The target is an integral membrane protein from the fungal family Aspergillaceae, possibly just one domain of it. Its binding site is a largely hydrophobic face built from helices, with a few polar and charged residues.

Target sequence: MTIEPHNLGLNLLRLAPLVLSTASLMCGVDQANALRPFSKSPLAKTGGSVLPHWFSGFFDTTIYAVGLSYPLAFATALLNVGKYVGDLDDTTRYLYWAGAAFSAGHFLYGPVAMKIIARMCDKENPGVQNTQTTHEWLDMNFTRIITVDGPAWIMYFAAVLSAASFP

The starting design is a helical minibinder of 82 residues: LDDIKEEFEDMRDRALDAKDDGDDEEAMRLVFSFQAEYYAEMFEEAREAADDGDDDAIDDIVDDILGLLGDFADLFEDLANN

Modelled complex:
């Protein structure tokens, strides 16, 4: 298949859910790496007064990456099964639908994530309870990665391979 | 989909009011709860449209999502600066 200027836009659309999901998955990994030191010595004992302030600054910027990239992965996946579906076969369409389901599923973790953040970032009586709560965040984040973020990425990767095998 | 913009604006106003009162937890709870419900509903509506063979409805759902995405970005900025 030859790439032409008008087909370049379609090829980018076929790739967009995968690229956006990759960025989102790396944000999840980065959150784990950023918070893990607070779950261990010495910061587990000494970091409770710092963690809420540090996380607030981290969250203010990270919310753009997660809060935009997952909706865009979801929306571009829907474009691949709607307006721009073209001649995609049933397998490829199924894979984009499954990816979209997992991408939307990411947001179902939002309320539980917020409850954990509220305890982790409590500024009124900071101490070991703040840093002890990072274990709950790390467990939730890992569960979210293996149940929705990772599977979404796998579906989009498989969708791109499936679409590319049909020249 | 008609009422979703009004629901977003109500959530936005309540989240900004909570932030102004120093209740950061309530502000973020309002935002995250809205997102969870909104994207789940958009997926269900997209599936219903696909089951009906209505590709134009799927495109309208995508336009709705993209239209609110700018509004979400503005809200995140306002919350971070408040």
């Amino acid at each position: 298949m030859t790439i032409e200027p008008h087909n370049l836009g379609l090829n980018l659309l076929r790739l967009a859910p995968l690229v956006l999901s990759t960025a989102s998955l790396m944000c999840g990994v980065d959150q784990a790496n950023a918070l893990r030191p607070f779950s261990k010595s010495p910061l587990a004992k000494t970091g409770g007064s710092v963690l809420p302030h540090w996380f607030s600054g981290f969250f203010d910027t990270t919310i753009y990456a997660v809060g935009l990239s997952y909706p865009l992965a979801f929306a571009t996946a829907l474009l691949n099964v709607g307006k721009y579906v073209g001649d995609l076969d049933d397998t490829t369409r199924y894979l984009y639908w499954a990816g979209a389901a997992f991408s939307a599923g990411h947001f179902l973790y939002g309320p539980v994530a917020m409850k954990i953040i509220a305890r982790m970032c409590d500024k009124e009586n900071p101490g070991v309870q703040n840093t002890q709560t990072t274990h709950e965040w790390l467990d939730m984040n890992f569960t979210r990665i293996i149940t929705v973020d990772g599977p979404a990425w796998i579906m989009y990767f498989a969708a791109v391979l499936s679409a590319a095998s049909f020249p | 989909l008609d009422d979703i913009k009004e629901e977003f604006e109500d959530m936005r106003d309540r989240a900004l009011d909570a932030k102004d009162d120093g209740d950061d937890e309530e502000a973020m709870r309002l935002v995250f709860s809205f997102q969870a419900e909104y994207y789940a509903e958009m997926f269900e509506e997209a599936r219903e449209a696909a089951d009906d063979g209505d590709d134009d409805a799927i495109d309208d759902i995508v336009d709705d999502i993209l239209g609110l995405l700018g509004d979400f970005a503005d809200l995140f900025e306002d919350l971070a600066n408040n």

All structures and binding effects here are computed, and only experiments could confirm them. Each mutant is compared with the baseline, the best design so far. Mutations are always in the binder, and the residues they contact belong to the target.

## Arg29Tyr + Ile61Leu

What happens when two marginal contacts change? Arg29 only grazes the target's Met114, and Ile61 its Leu78.

Predicted binding is weaker. Tyr29 lies against Pro111, Met114 and Lys115, but Leu61 has no lasting partner, and the binder's Ala80 leaves Asp60. These losses may outweigh the ring's added contact.

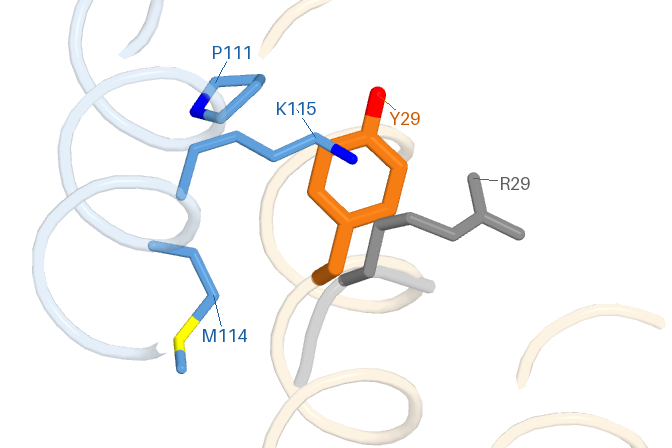
Arg29Tyr beside Pro111, Met114 and Lys115, with the old side chain gray, the new one orange and target residues blue. In every panel, a dashed line is a polar contact in that particular model; only those that persist from model to model count as bonds in the text.

## Asp55Gly + Ala73Leu

How does helix 3 take one smaller residue and one larger? Asp55 rests on the target's Gly82, while Ala73 brushes Tyr64.

Predicted affinity falls sharply. Leu73 reaches Gly67 and Leu68, Gly55 hardly meets the target, and the binder's Glu77 loses its backbone hydrogen bond to Tyr64. Glycine may loosen the helix, or leucine may wedge it away.

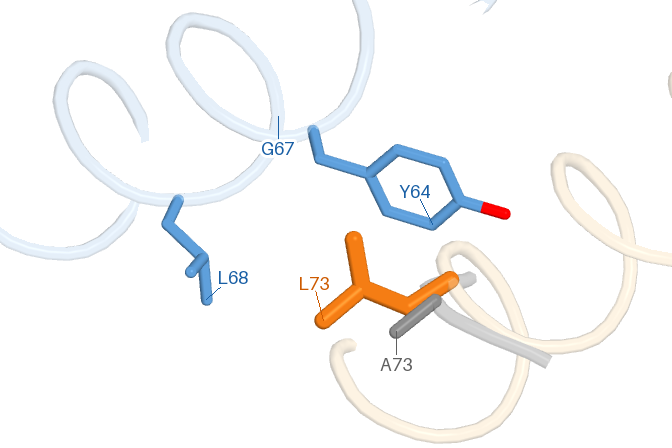
Ala73Leu with the target's Tyr64, Gly67 and Leu68.

## Met28Ile + Ala73Gly

Suppose position 73 shrinks instead, while Met28, which sits against the target's Phe59 and Met114, becomes branched?

This mutant is much less likely to bind, by the model. Ile28 keeps both partners and Gly73 still skims Tyr64, so their contacts explain little. Glycine's poor helix propensity or isoleucine's stiffer shape could be responsible.

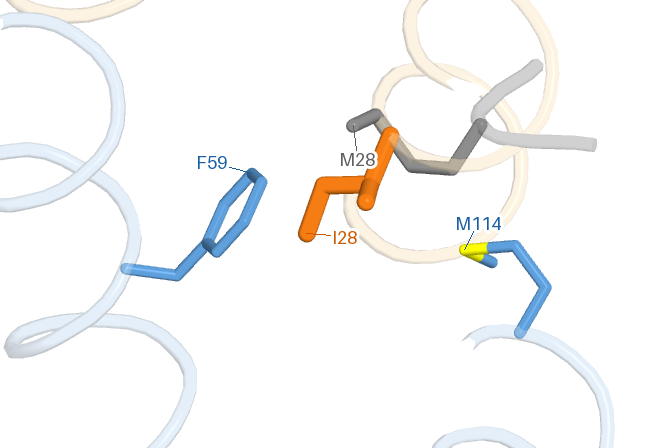
Met28Ile with the target's Phe59 and Met114.

## Val62Ala + Glu77Asp

What comes of shortening two side chains in helix 3? Val62 contacts the target's Leu78 and Leu79, and Glu77 makes its backbone hydrogen bond to Tyr64.

Predicted binding is stronger, and this mutant becomes the baseline. Ala62 nestles against Ala75 and Leu79, while Asp77 keeps the backbone bond and adds a second hydrogen bond to Tyr64. A closer fit, the extra bond or both may account for it. The binder's Lys19 and Asp24 also gain polar links to Asp60 and Ser56, though the previous mutant had those too.

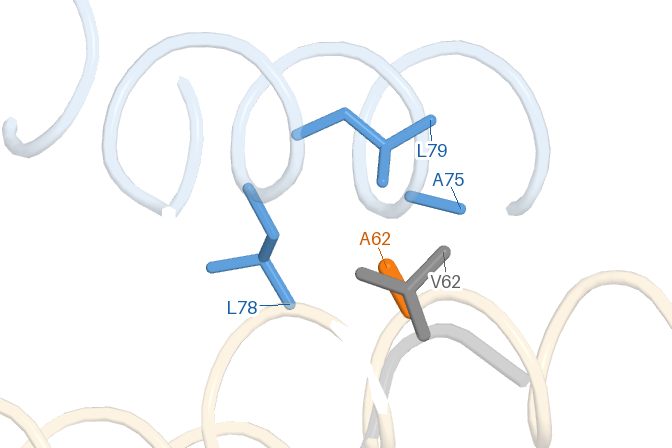
Val62Ala with the target's Ala75, Leu78 and Leu79.

## Phe32Tyr + Ala62Ser

What does a hydroxyl do at each of two nonpolar positions? Phe32 lies among the target's Phe59, Gly110, Ala113, Met114 and Ile117; Ala62 meets Ala75 and Leu79.

Predicted binding is greatly reduced. Tyr32 shifts toward Phe107, retaining only Gly110 and Met114, and Ser62 hydrogen-bonds to the backbone of Ala75. One bond probably cannot repay the cost of burying polar groups here.

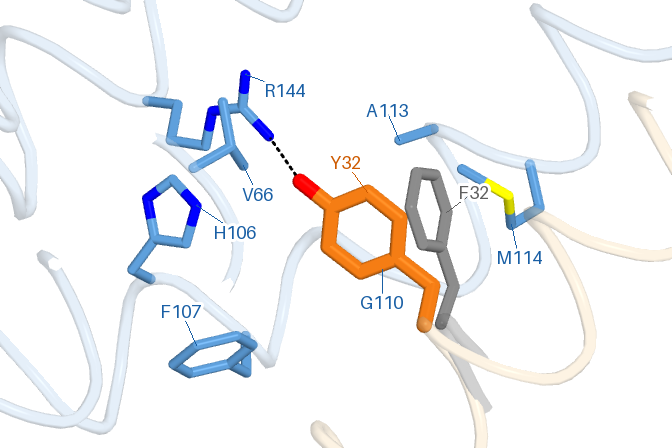
Phe32Tyr with target residues including Phe107, Gly110, Ala113 and Met114.

## Phe43Leu + Asp59Phe

What if one position gives up a ring and another gains one? Phe43 spans the target's Phe74, Trp97, Ala100, Ala101 and Ala104. Asp59 touches Gly82 and Lys83, hydrogen-bonding to the lysine's backbone.

The pair is expected to hurt badly. Leu43 misses Trp97 and Ala100, and Phe59 of the binder trades the hydrogen bond for contact with Leu79 and Tyr84. An underfilled hollow and a lost polar anchor are both plausible causes.

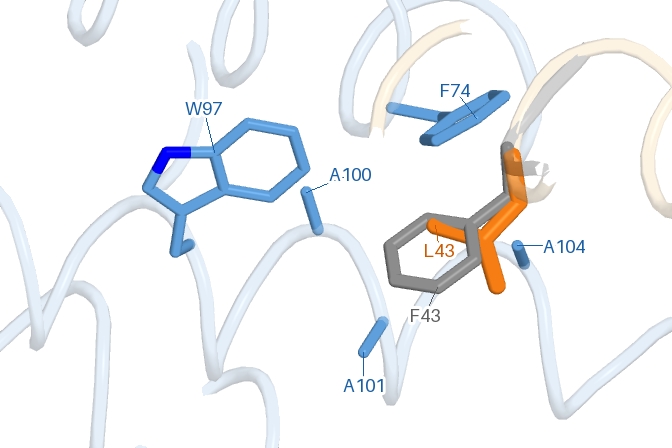
Phe43Leu with the target's Phe74, Trp97, Ala100, Ala101 and Ala104.

## Asp55Ile + Asp59Tyr

How do bulkier, uncharged residues fare in place of the aspartates facing the target's Gly82 and Lys83?

Predicted affinity drops steeply. Ile55 stays on Gly82, and Tyr59 meets Leu79 and Lys83 without the backbone hydrogen bond. That loss may matter, as may removing two negative charges near a lysine.

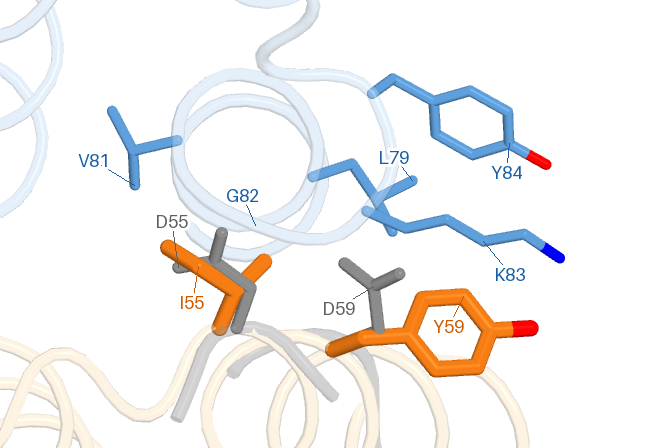
Asp59Tyr and Asp55Ile with the target's Leu79, Gly82 and Lys83.

## Glu25Arg + Leu66Trp

Glu25 rests on the target's Ala118, and Leu66 on Ala75. What follows when both grow?

Predicted binding is reduced. Arg25 stretches across Ile117, Ala118, Cys121 and Asp122 and hydrogen-bonds to the Ala118 backbone, while Trp66 moves to Leu72. The added contacts do not explain the decline; tryptophan may be too bulky to sit against Ala75.

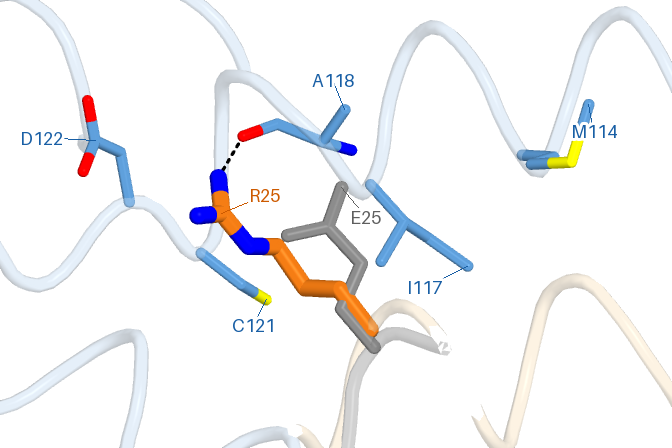
Glu25Arg with the target's Ile117, Ala118, Cys121 and Asp122.

## Arg29Tyr + Tyr39Glu

Arg29 now leans on the target's Met114, and Tyr39 on Pro71, Phe74 and Phe107. What if the first gains a ring and the second a charge?

The model finds this mutant far less likely to bind. Tyr29 again covers Pro111, Met114 and Lys115. Glu39 keeps the old neighbours and adds Ala104, but a carboxylate in such oily surroundings is probably costly.

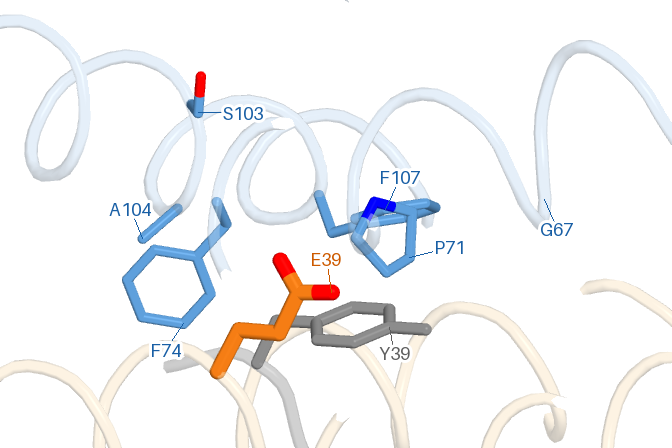
Tyr39Glu with the target's Pro71, Phe74, Ala104 and Phe107.

## Gln35Leu + Ile58Ala

What is the effect of making Gln35, beside the target's Phe107, nonpolar while trimming Ile58, which touches Leu78, Gly82 and Trp97?

Predicted binding is much weaker, and the binder has no reliable placement from which to read contacts. Alanine may leave a gap where isoleucine bridged two target helices, though Leu35 could share the blame.

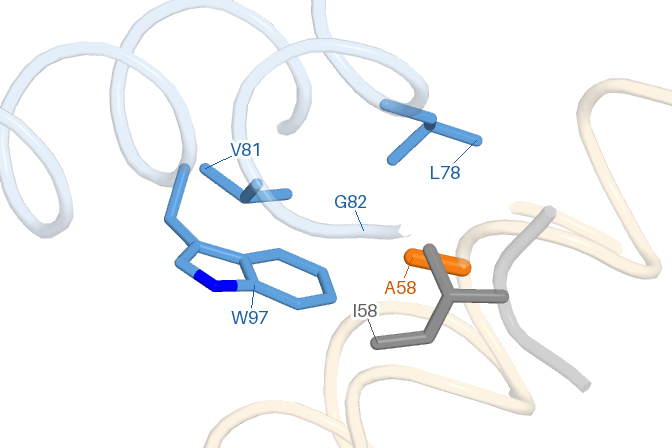
Ile58Ala with the target's Leu78, Val81, Gly82 and Trp97.

## Gln35Ala + Asp77Tyr

And if Gln35, on the target's Phe107, shrinks while Asp77, twice bonded to Tyr64, turns aromatic?

Predicted affinity falls a long way. Ala35 makes no persistent contact, and Tyr77 keeps only the backbone bond. Each change removes an interaction, so either could contribute.

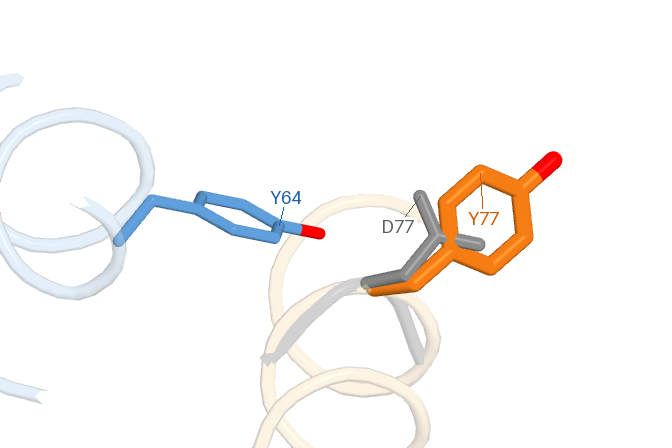
Asp77Tyr with the target's Tyr64.

## Met28Val + Ala62Ser

Met28 now reaches the target's Phe55, Phe59, Met114 and Ile117. How does valine serve there, alongside serine for Ala62, the neighbour of Ala75 and Leu79?

These mutations are expected to hurt considerably. Val28 retains only Phe59, and Ser62 again bonds to the Ala75 backbone. Valine seems too short for this patch, but serine has already featured in one large decline.

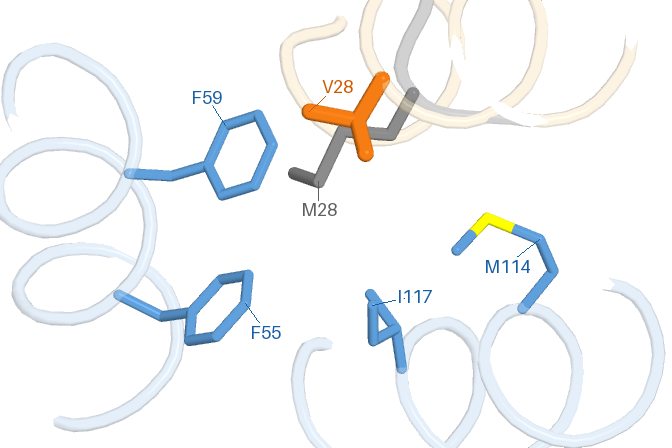
Met28Val with the target's Phe55, Phe59, Met114 and Ile117.

## Gly22Thr + Leu66Asp

Gly22 lies in a loop with no regular partner, and Leu66 sits on the target's Ala75. What do polar replacements bring?

Predicted binding is severely reduced, and the model cannot place the binder with confidence. Aspartate probably puts a charge against nonpolar surface, and threonine may strain a turn suited to glycine.

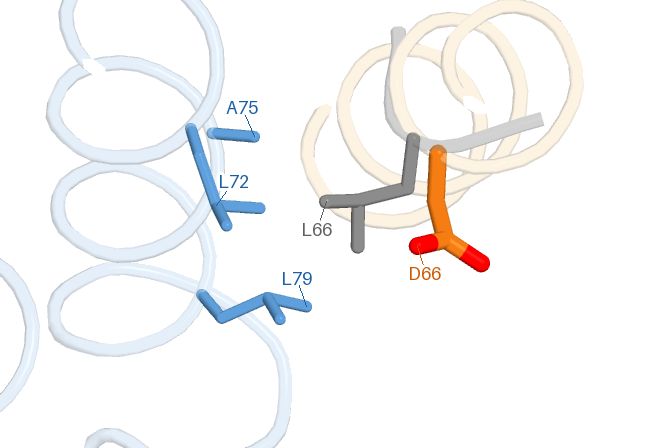
Leu66Asp with the target's Leu72, Ala75 and Leu79.

## Asp24Phe + Asp59Glu

Asp24 hydrogen-bonds to the target's Ser56, and Asp59 to the backbone of Lys83. What if one becomes a ring and the other simply lengthens?

Predicted affinity is far lower. Phe24 contacts Phe55, Ser56 and Cys121, and Glu59 still touches Lys83, but both hydrogen bonds are gone. Since glutamate keeps the charge, aspartate's exact reach may be what counts at 59.

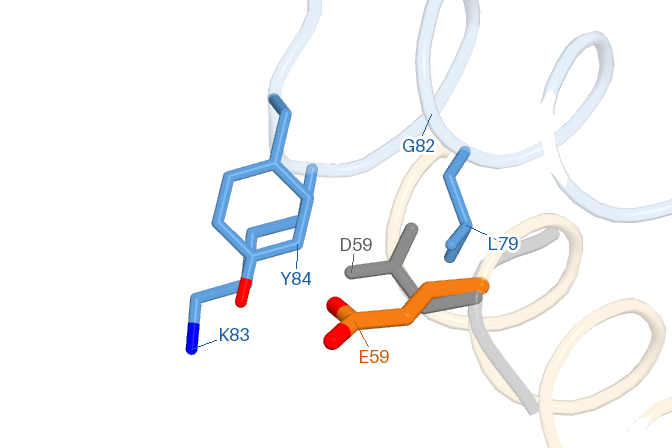
Asp59Glu with the target's Leu79, Gly82, Lys83 and Tyr84.

## Phe32Ile + Asp77Pro

How do isoleucine and proline stand in for Phe32, in its broad patch around the target's Met114, and Asp77, bonded to Tyr64?

Predicted binding weakens greatly. Ile32 holds only Gly110 and Met114, and Pro77 scarcely reaches Tyr64. Proline lacks a backbone NH and likely distorts the helix, while isoleucine covers less than the ring did.

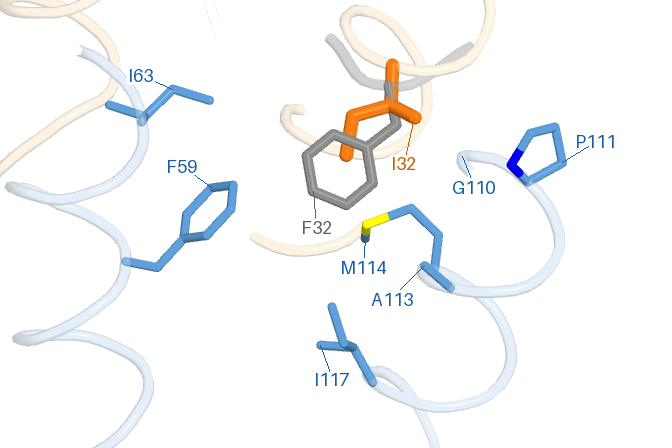
Phe32Ile with target residues including Phe59, Gly110, Met114 and Ile117.

## Ala50Ser + Ile61Gly

Ala50 touches the target's Trp97, and Ile61 just brushes Leu78. How much do such light contacts matter?

By the model, this mutant is much less likely to bind. Ser50 remains on Trp97 and Gly61 has no stable contact, a small difference for so large an effect. Glycine may destabilize helix 3, and serine may suit the tryptophan poorly.

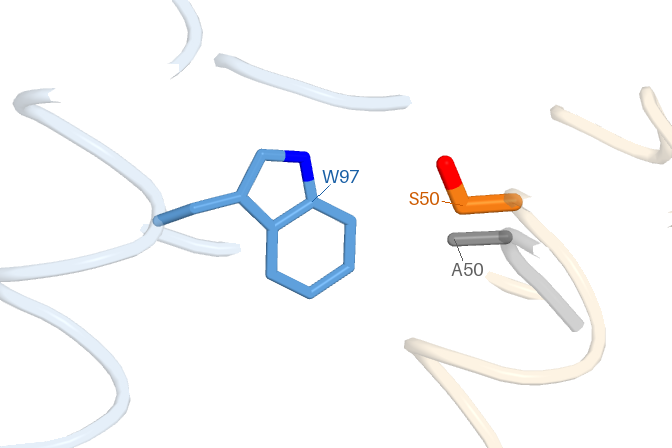
Ala50Ser with the target's Trp97.

## Glu25Val + Ala50Phe

What about more hydrophobic residues at both ends of helix 2, where Glu25 meets the target's Ala118 and Ala50 its Trp97?

Predicted binding is improved, and both mutations are kept. Val25 contacts Ile117 and Ala118, while Phe50 settles among Val81, Tyr94 and Trp97. The binder's Gly22 also gains a backbone hydrogen bond to Lys123. Burying more nonpolar surface is a likely reason, though the two mutations cannot be credited separately.

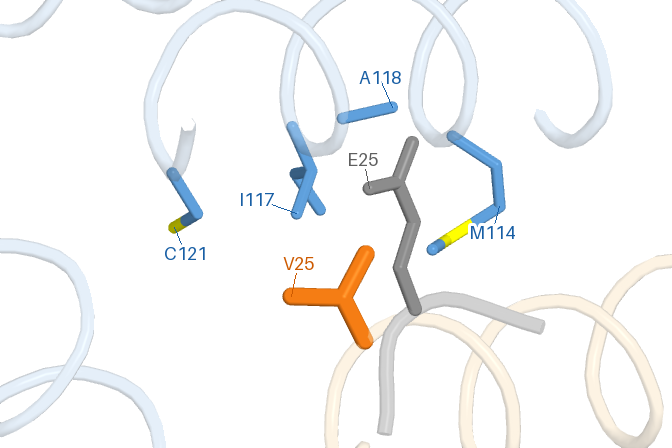
Glu25Val with the target's Met114, Ile117, Ala118 and Cys121.

## What the target asks of a binder

The best design carries Glu25Val + Ala50Phe + Val62Ala + Glu77Asp. Its modelled interface is confident, and its predicted binding is far stronger than at the start.

Final sequence: LDDIKEEFEDMRDRALDAKDDGDDVEAMRLVFSFQAEYYAEMFEEAREAFDDGDDDAIDDIADDILGLLGDFADLFDDLANN

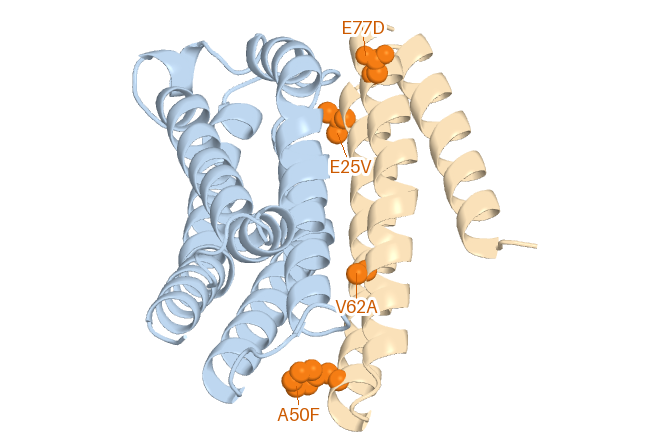
The whole final complex, with the target pale blue, the binder pale orange and side chains that differ from the start as orange spheres.

Because the mutations came in pairs, lessons about single positions are inferences. Along the binder's helix 2, the predictions favor Val25 and a long, flexible Met28, followed by rings at 32, 39, 43 and 50. Together these cover the target's hydrophobic face from Ile117 and Met114, past Phe74, to Trp97. Along helix 3 they favor aliphatic residues sized to fit: isoleucine at 58, leucine at 66, and alanine at 62 and 73.

At the edges, the predictions favor short aspartates, with Asp24 bonding to the target's Ser56, Asp59 to the Lys83 backbone and Asp77 to Tyr64. They disfavor new charges or hydroxyls on the hydrophobic face, smaller replacements for its large side chains, glycine or proline within helix 3, and trading those edge hydrogen bonds for bulk.